User: The target is coatomer subunit zeta from Pentapetalae.

Target sequence: MGSSCPSIKNILLLDSEGKRVAVKYFSDEWPTNSAKLAFEKFVFTKTLKTNARTESEITLLENNIIIYKFVQDLHFFVTGGDEENEIILASVLQGFFDAITLLLRNNVDKREALENLDLILLCLDEIVDGGEHGLLYRPEPE

Starting minibinder: RVDVYKDTDKDIKLYYRPGDKSVYVPDIDNIGPLYSGYDFDPDDPDGNPFSRLEFKSDDEIVIYDEDGNPYTFERISQ

Folding the sequences together gives this model.
Amino acid sequence: MGSSCPSIKNILLLDSEGKRVAVKYFSDEWPTNSAKLAFEKFVFTKTLKTNARTESEITLLENNIIIYKFVQDLHFFVTGGDEENEIILASVLQGFFDAITLLLRNNVDKREALENLDLILLCLDEIVDGGEHGLLYRPEPE
Amino acid sequence: RVDVYKDTDKDIKLYYRPGDKSVYVPDIDNIGPLYSGYDFDPDDPDGNPFSRLEFKSDDEIVIYDEDGNPYTFERISQ
């Protein structure tokens, strides 16, 4: 039985040079770290010039819907299949961004993220359960 | 779950996620290597910034660079 509604494929937090800060992959489409790194570079390169700083942006790259937003020196991405509901993907991005903003006490930049990387990684583990439709919730410390 | 370890000699941390076996070794003052993967994978040489990762115990990880030099991290998370 195949899924008729693809789940969230990944959530990425990259720096302003496209380097990984924290990522979570839910799909088997990227089976190796090399494949993951190649996708991260691809998405960064394709989105860099859109300057998504005022509002989140939506793009379709091959078979993926990607919602993304840039804040300070951090680039936020949520990827779903081209059959996924983009409103759900946007809600996941917003939930992740809101959680990060709270965890970093409104100082959302790379240095602050790296100083609190355990909290960022825990947030990724909690924001989407198993890559299915997002349950938006604020992670709590513990 | 995220486990946090600290290098015994330098102010460098290692973050480990047992759920997907990913490892992060950031360098706050410079973009340091980010390593995803657990042990050397001969089928993915370009994705392994370190040659080997060993759990000596639940409280100690050793990472080896391309030249075989060890970097020892001790657990600081509960």
């Amino acid at each position: 039985m195949g899924s008729s509604c693809p789940s969230i494929k990944n959530i990425l937090l990259l720096d302003s040079e496209g380097k990984r800060v924290a990522v979570k992959y839910f799909s088997d489409e990227w089976p190796t770290n090399s494949a993951k790194l190649a996708f991260e570079k691809f998405v960064f390169t394709k989105t860099l010039k859109t300057n998504a700083r005022t509002e989140s942006e939506i793009t379709l790259l091959e078979n993926n819907i990607i919602i993304y937003k840039f804040v300070q020196d951090l680039h936020f991405f949520v990827t779903g299949g081209d059959e996924e509901n983009e409103i759900i993907l946007a809600s996941v991005l917003q939930g992740f961004f809101d959680a990060i903003t709270l965890l970093l006490r409104n100082n959302v930049d790379k240095r602050e993220a790296l100083e609190n990387l355990d909290l960022i990684l825990l947030c990724l583990d909690e924001i989407v359960d198993g890559g299915e439709h997002g349950l938006l919730y604020r992670p709590e410390p513990e | 779950r995220v486990d946090v370890y600290k290098d015994t000699d330098k102010d460098i941390k290692l973050y480990y996620r047992p759920g997907d076996k990913s490892v992060y070794v950031p360098d706050i003052d410079n973009i340091g290597p980010l390593y995803s993967g657990y042990d050397f994978d001969p089928d993915d040489p370009d994705g392994n910034p370190f040659s080997r990762l060993e759990f000596k115990s639940d409280d100690e990880i050793v990472i080896y660079d391309e030249d075989g030099n060890p970097y020892t991290f001790e657990r600081i998370s509960q």

All structures and binding outcomes here are computed predictions, not measurements.

Is the D27S/I28V/S36A variant predicted to bind better, worse or the same as the starting design, our baseline?

Expert: Worse, in the prediction. The binder's loop residue Ile28 rests against target Glu115, and the shorter valine loses that contact. Binder position 27 has no lasting contact either way, and Ser36 only grazes the target. The lost reach at 28 may matter, though the changes are not tested separately.

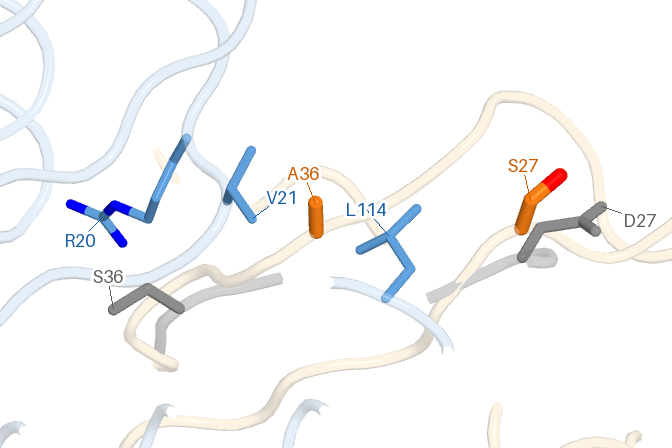
S36A and D27S near target Arg20, Val21 and Leu114, with old side chains gray, new ones orange and target residues blue. Only one of the repeated predictions is pictured each time, with dashes for its possible hydrogen bonds; the text follows the consensus of the predictions, so the two can differ.

User: Can the Y15F/Y24K/L34I variant out-bind the baseline?

Expert: No, it is predicted to fall far short, with no reliable bound structure. In the baseline, binder Tyr15 and Tyr24 cover target Leu117 and Leu121, and Tyr24 hydrogen-bonds to the backbone of target Val23. Putting a charged lysine on that greasy patch is a plausible cause.

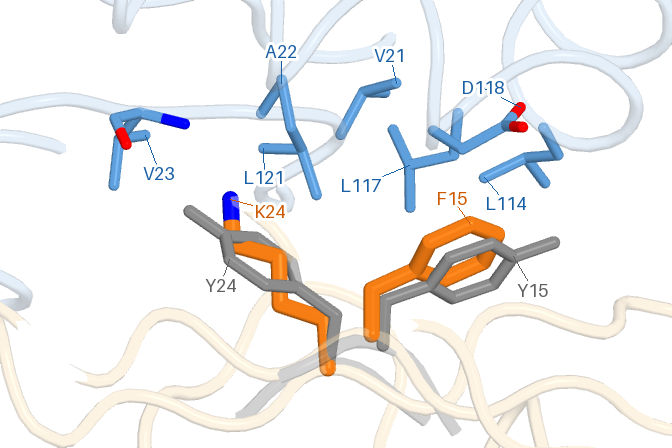
Y24K and Y15F beside target Val23, Leu117 and Leu121.

User: I'm deciding whether to order V4T/I31G/L34F. Does it bind better or worse than the baseline?

Expert: Neither, predicted binding is about the same. These binder strand positions contribute little contact here: Val4 brushes target Asp118, Ile31 brushes target Lys110, and Leu34 has no stable partner. Only the faint contact at position 4 disappears, and the baseline stays.

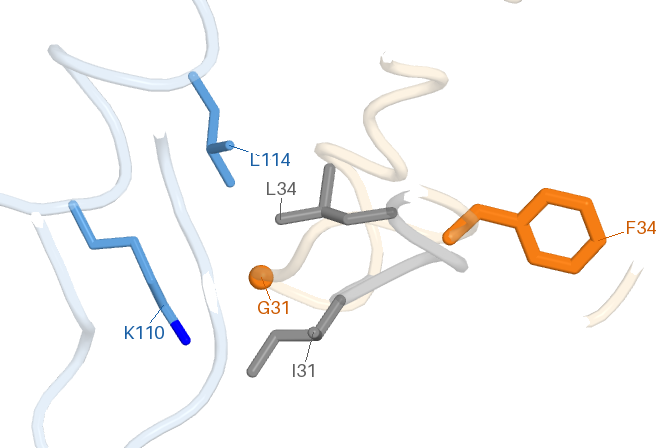
I31G and L34F near target Lys110 and Leu114.

User: Is V2L/L34P/S36K better, worse or the same?

Expert: Worse, as modelled. Binder Leu2 meets the same target residues as Val2: Asp118, Leu121 and Leu122. Elsewhere, binder Tyr24 loses target Arg20 and binder Pro26 loses target Leu114. Proline lacks a backbone amide hydrogen, so Pro34 may disturb the binder's fourth strand.

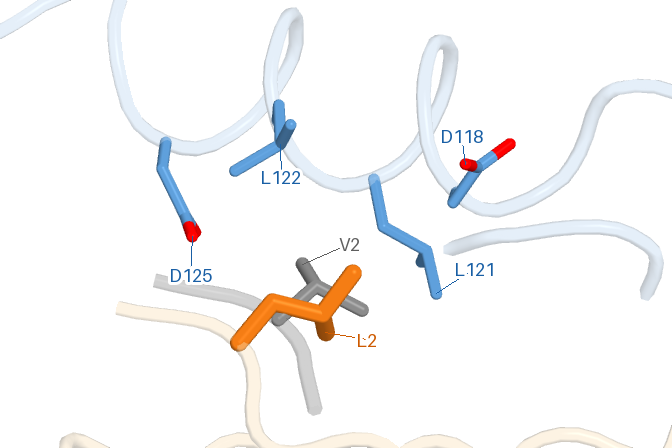
V2L beside target Asp118, Leu121 and Leu122.

User: Can R17Y/L34Y/G47S out-bind the baseline?

Expert: No, predicted binding is far weaker, and the binder cannot be placed with confidence. Arg17, on its second strand, normally forms a salt bridge with target Asp125 and a hydrogen bond to the backbone of target Val23. Tyrosine lacks the positive charge, which may explain part of the loss.

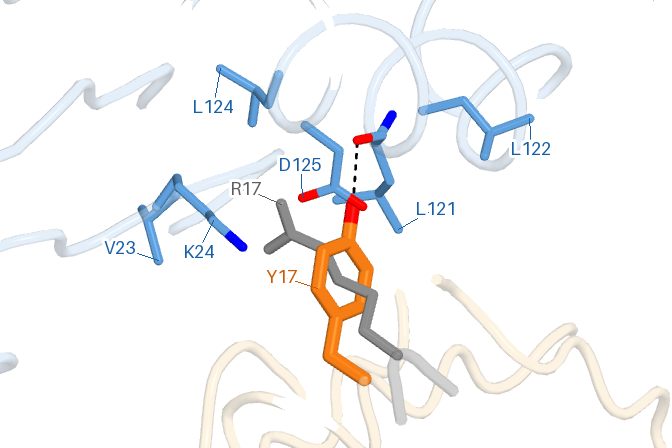
R17Y near target Val23, Leu121 and Asp125.

User: Before I order P26V/I28L/I31Y, does it bind better or worse?

Expert: Better; predicted binding improves, and this becomes the baseline. The contacts do not explain why. Binder Val26 keeps proline's contact with target Leu114 but loses Leu117. Binder Leu28 only skims target Leu114, where isoleucine lay against Glu115, and binder Tyr31 has no consistent partner in this structure.

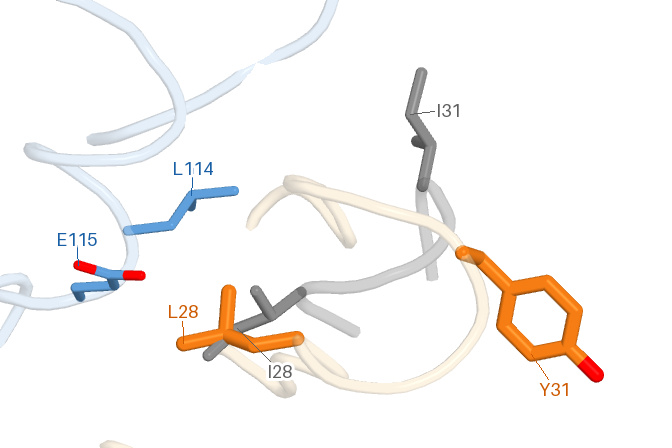
I31Y and I28L near target Leu114 and Glu115.

User: Is V26Y/L28I/L34F better, worse or the same as this new baseline?

Expert: Far worse, by prediction. Tyr26, on the binder's third strand, keeps target Leu114, reaches Leu117 and hydrogen-bonds to the backbone of Arg20, while binder position 28 remains marginal. The added contacts do not account for the drop, though the ring may be too bulky here.

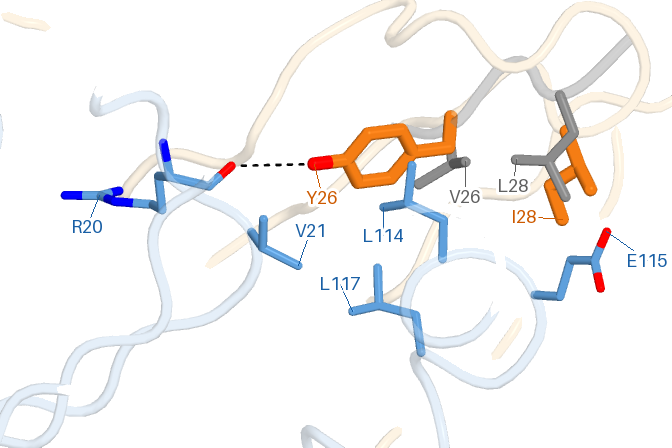
V26Y and L28I near target Arg20, Leu114, Glu115 and Leu117.

User: Can D20Y/V26F/S36E beat the baseline?

Expert: No, it is computed to fall far short. Binder Phe26 reaches target Leu117 while binder Tyr24 loses it, suggesting that a large residue at 26 competes with its neighbour. Binder Tyr20 gains contact with target Asp125, but Glu36 sits more loosely against target Arg20 than serine does, despite its complementary charge.

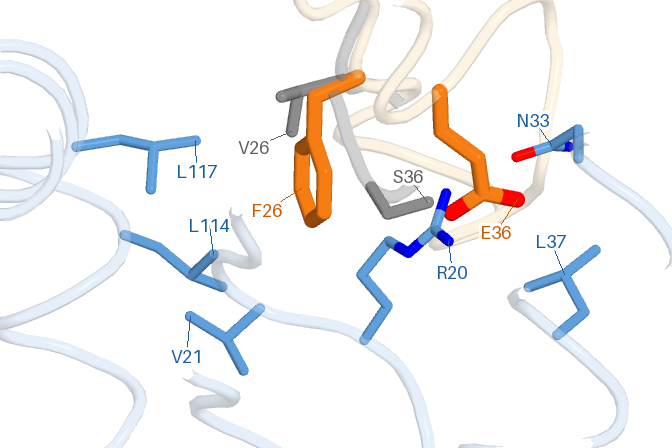
V26F and S36E near target Arg20, Asn33, Leu114 and Leu117.

User: I'm considering R17Y/G37Y/D39A. Does it bind better or worse?

Expert: Worse; predicted binding drops sharply, and no dependable complex emerges. Binder Gly37 and Asp39 have little or no target contact in the baseline, so suspicion again falls on replacing Arg17 and its bonds to target Val23 and Asp125.

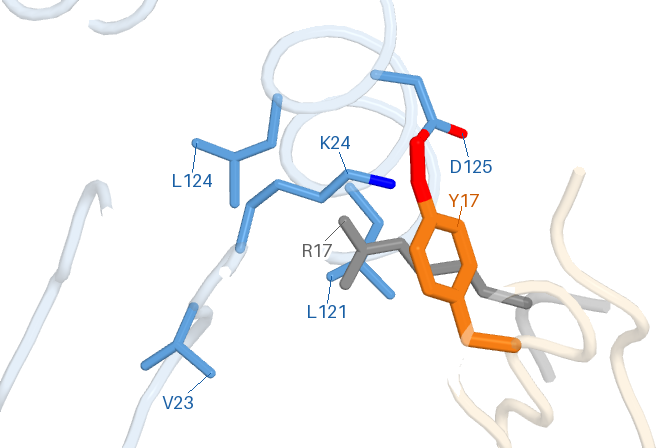
R17Y beside target Val23, Lys24 and Asp125.

User: Is G19S alone better, worse or the same?

Expert: Better in the prediction, so Ser19 joins the baseline. Glycine in this binder loop makes no lasting contact, whereas serine hydrogen-bonds to target Lys24 and Asp125. Its small hydroxyl can both accept and donate, which probably suits this oppositely charged pair. Binder Arg17 also gains a bond to the backbone of target Leu121, although binder Arg1 loses its bond to target Asp125.

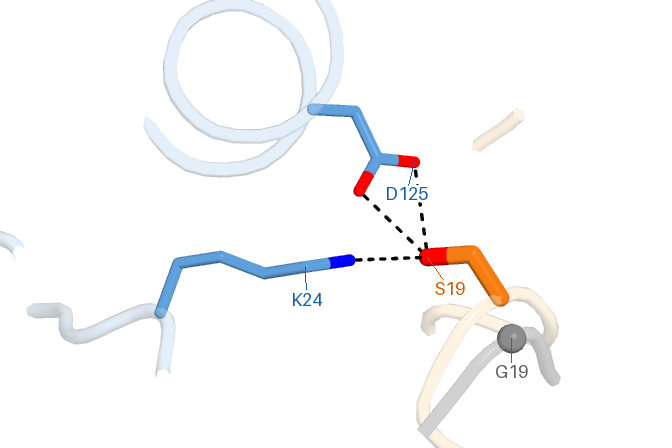
G19S beside target Lys24 and Asp125.

User: Can G32D/D39P/N48S out-bind that baseline?

Expert: Yes, it is predicted to, and all three changes carry forward. Binder Pro39 settles against target Asn33, where aspartate has no regular contact, and binder Ser36 and Gly37 gain hydrogen bonds to target Arg20. Binder position 32 still only grazes the target, and 48 stays clear. The fourth strand may sit better, but no single change can take the credit.

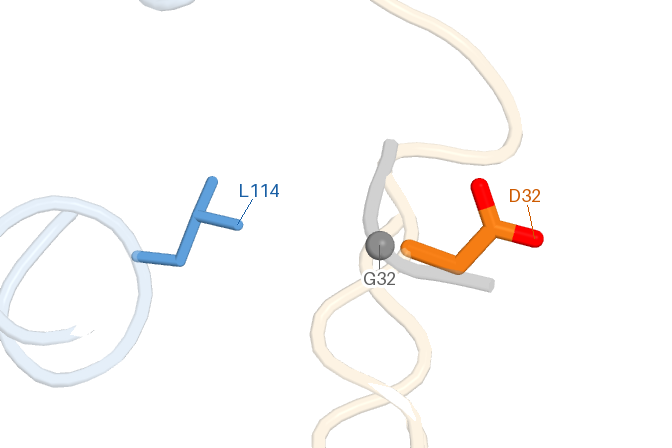
G32D near target Leu114.

User: If I order V4I/S19A/Y24P, should I expect better or worse binding?

Expert: Worse; expected binding drops steeply, with no trustworthy bound arrangement. Alanine removes the hydroxyl of binder Ser19. Proline removes the Tyr24 ring that covers target Ala22, Leu117 and Leu121, and may distort the binder's third strand. Exchanging Val4 for isoleucine beside target Asp118 is chemically milder.

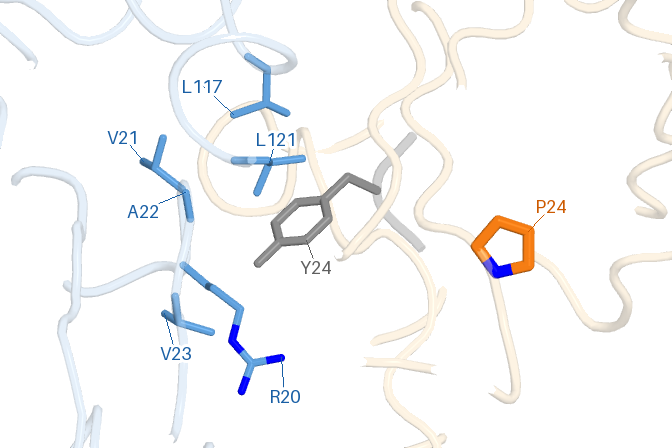
Y24P, overlaid on the earlier pose, near target Ala22, Val23, Leu117 and Leu121.

User: Is Y31Q better, worse or the same?

Expert: About the same, as predicted binding goes. In the current baseline, binder Tyr31 lies against target Arg111 and Glu115 and hydrogen-bonds to the latter. Glutamine keeps only the Arg111 contact, suggesting that the bond is dispensable. Tyr31 stays.

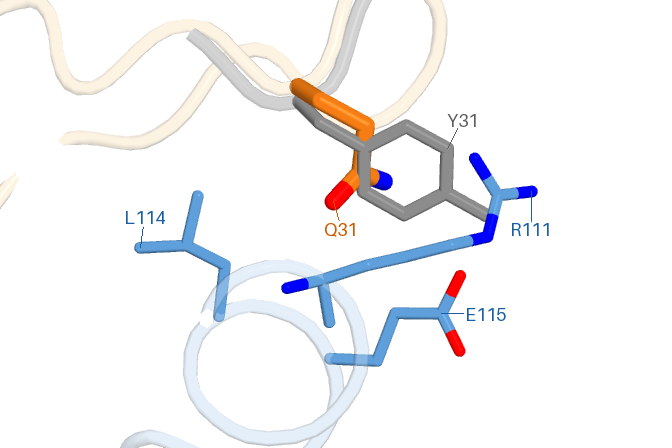
Y31Q beside target Arg111, Leu114 and Glu115.

User: Can S19E/V26I/L28V out-bind the baseline?

Expert: No, it falls far short in the prediction. Binder Glu19 trades serine's hydrogen bonds for a negative charge beside target Asp125, a likely repulsion. Binder Val28 loses the contact that Leu28 now makes with target Glu115. Binder Ile26 adds target Leu117, without rescuing the combination.

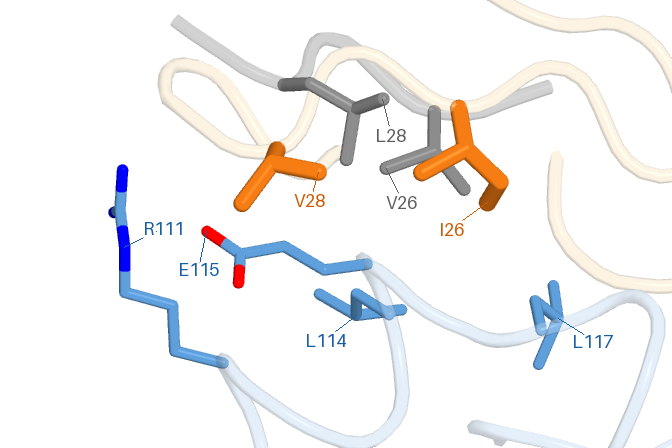
V26I and L28V near target Leu114, Glu115 and Leu117.

User: I'm weighing up V2E/R17Y/S19R. Does it bind better or worse?

Expert: Worse; modelled binding drops greatly, and the binder shifts on the target. Its Glu2 gives up valine's contacts with target Leu121 and Leu122 and sits near the like-charged Asp118. Its Arg19 similarly faces positive target Lys24, and its Tyr17 retains only target Leu121. Charge repulsion and lost hydrogen bonds could both contribute.

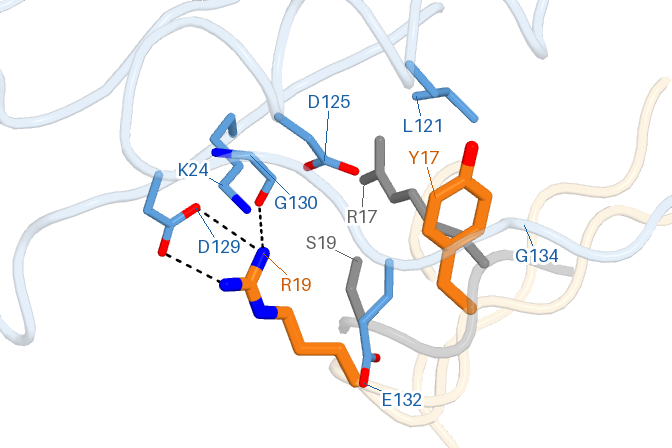
R17Y and S19R near target Lys24, Leu121 and Asp125.

User: Is K13R better, worse or the same?

Expert: About the same in predicted binding, so the baseline stands. Lys13, on the binder's second strand, has no stable target contact. Arginine preserves its charge and only brushes target Glu115, apparently too lightly to matter.

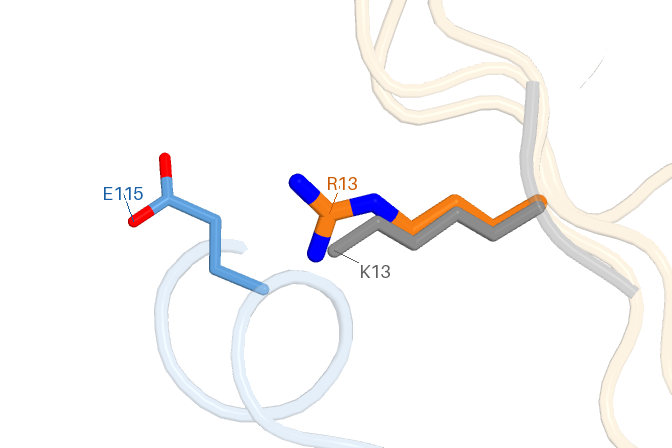
K13R near target Glu115.

User: Can T8I beat the baseline?

Expert: No, the prediction is roughly a tie, and Thr8 stays. Neither threonine nor isoleucine engages the target from this binder loop, so the extra hydrophobic surface presumably has nothing to cover.

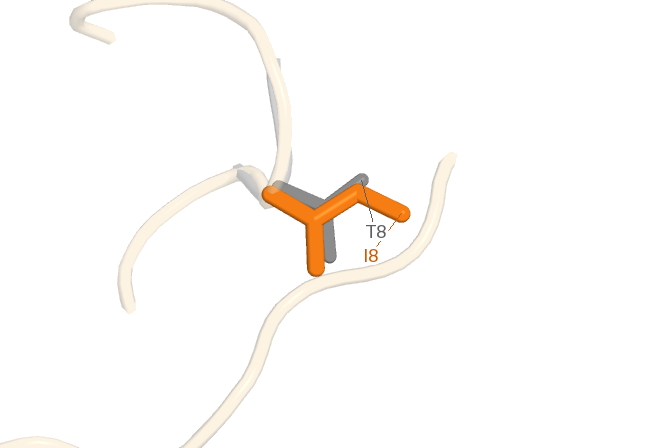
T8I, with no target residue close enough to be drawn.

User: Would ordering R17Q/Y31H/P39A get me better or worse binding?

Expert: Worse; predicted binding drops. Binder Gln17 loses arginine's bonds to the target backbone, and neighbouring Ser19 lets go of target Lys24 and Asp125. Binder Ala39 loses target Asn33, while His31 preserves tyrosine's contacts. This suggests that Arg17 also helps position the binder's Ser19 loop.

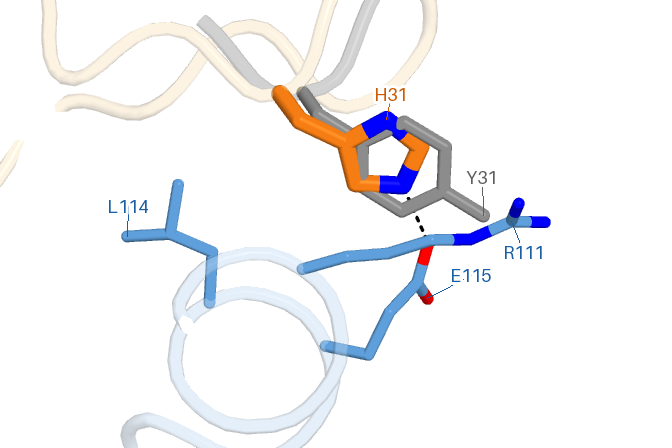
Y31H beside target Arg111, Leu114 and Glu115.

User: Is R17S/S36A/P39I better, worse or the same?

Expert: Far worse, as computed. Binder Ser17 only skims target Asp125 and makes neither of arginine's bonds to Val23 and Leu121. Binder Ala36 loses a side-chain hydrogen bond but still holds target Arg20, and binder Ile39 bonds to target Asn33 through its backbone. Losing arginine's reach and charge seems the likeliest cause.

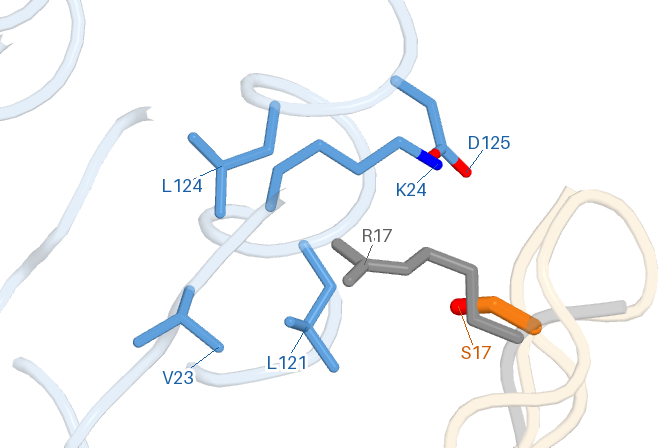
R17S near target Val23, Leu121 and Asp125.

User: Which design comes out best overall?

Expert: The one carrying G19S/P26V/I28L/I31Y/G32D/D39P/N48S. It is predicted to bind far better than the start, with a confidently modelled interface.

Final sequence: RVDVYKDTDKDIKLYYRPSDKSVYVVDLDNYDPLYSGYPFDPDDPDGSPFSRLEFKSDDEIVIYDEDGNPYTFERISQ

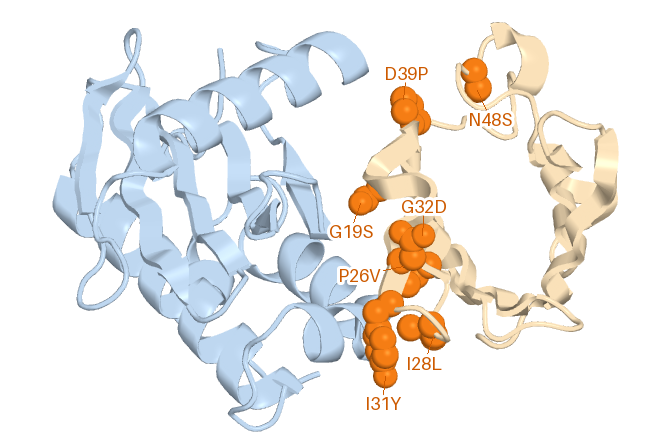
The final complex, with the target pale blue, the binder pale orange and side chains that differ from the start as orange spheres.

User: What does this target want from a binder?

Expert: The predictions favor hydrophobic cover for the target's helical Leu117, Leu121 and Leu122, supplied by binder Val2, Tyr15 and Tyr24. Beside that patch, they favor precise polar contacts: a long arginine at binder position 17 reaching the backbone of target Val23 and Leu121, and a small hydroxyl at 19 linking target Lys24 and Asp125. Ser19 is the only gain isolated by a single change. Every variant replacing Arg17 or Tyr24 fares worse, though always with other changes present.

Around that core, the favored binder has Val26 on target Leu114, Leu28 on target Glu115, Ser36 and Gly37 bonded to target Arg20, and Pro39 on target Asn33. Binder positions 8, 13 and 31 tolerate the single changes tried.

Judging from the combined changes, the predictions argue against acidic side chains facing target Asp118 or Asp125, a positive charge at binder position 19, larger residues at 26, valine at 28, and proline at strand positions 24 or 34.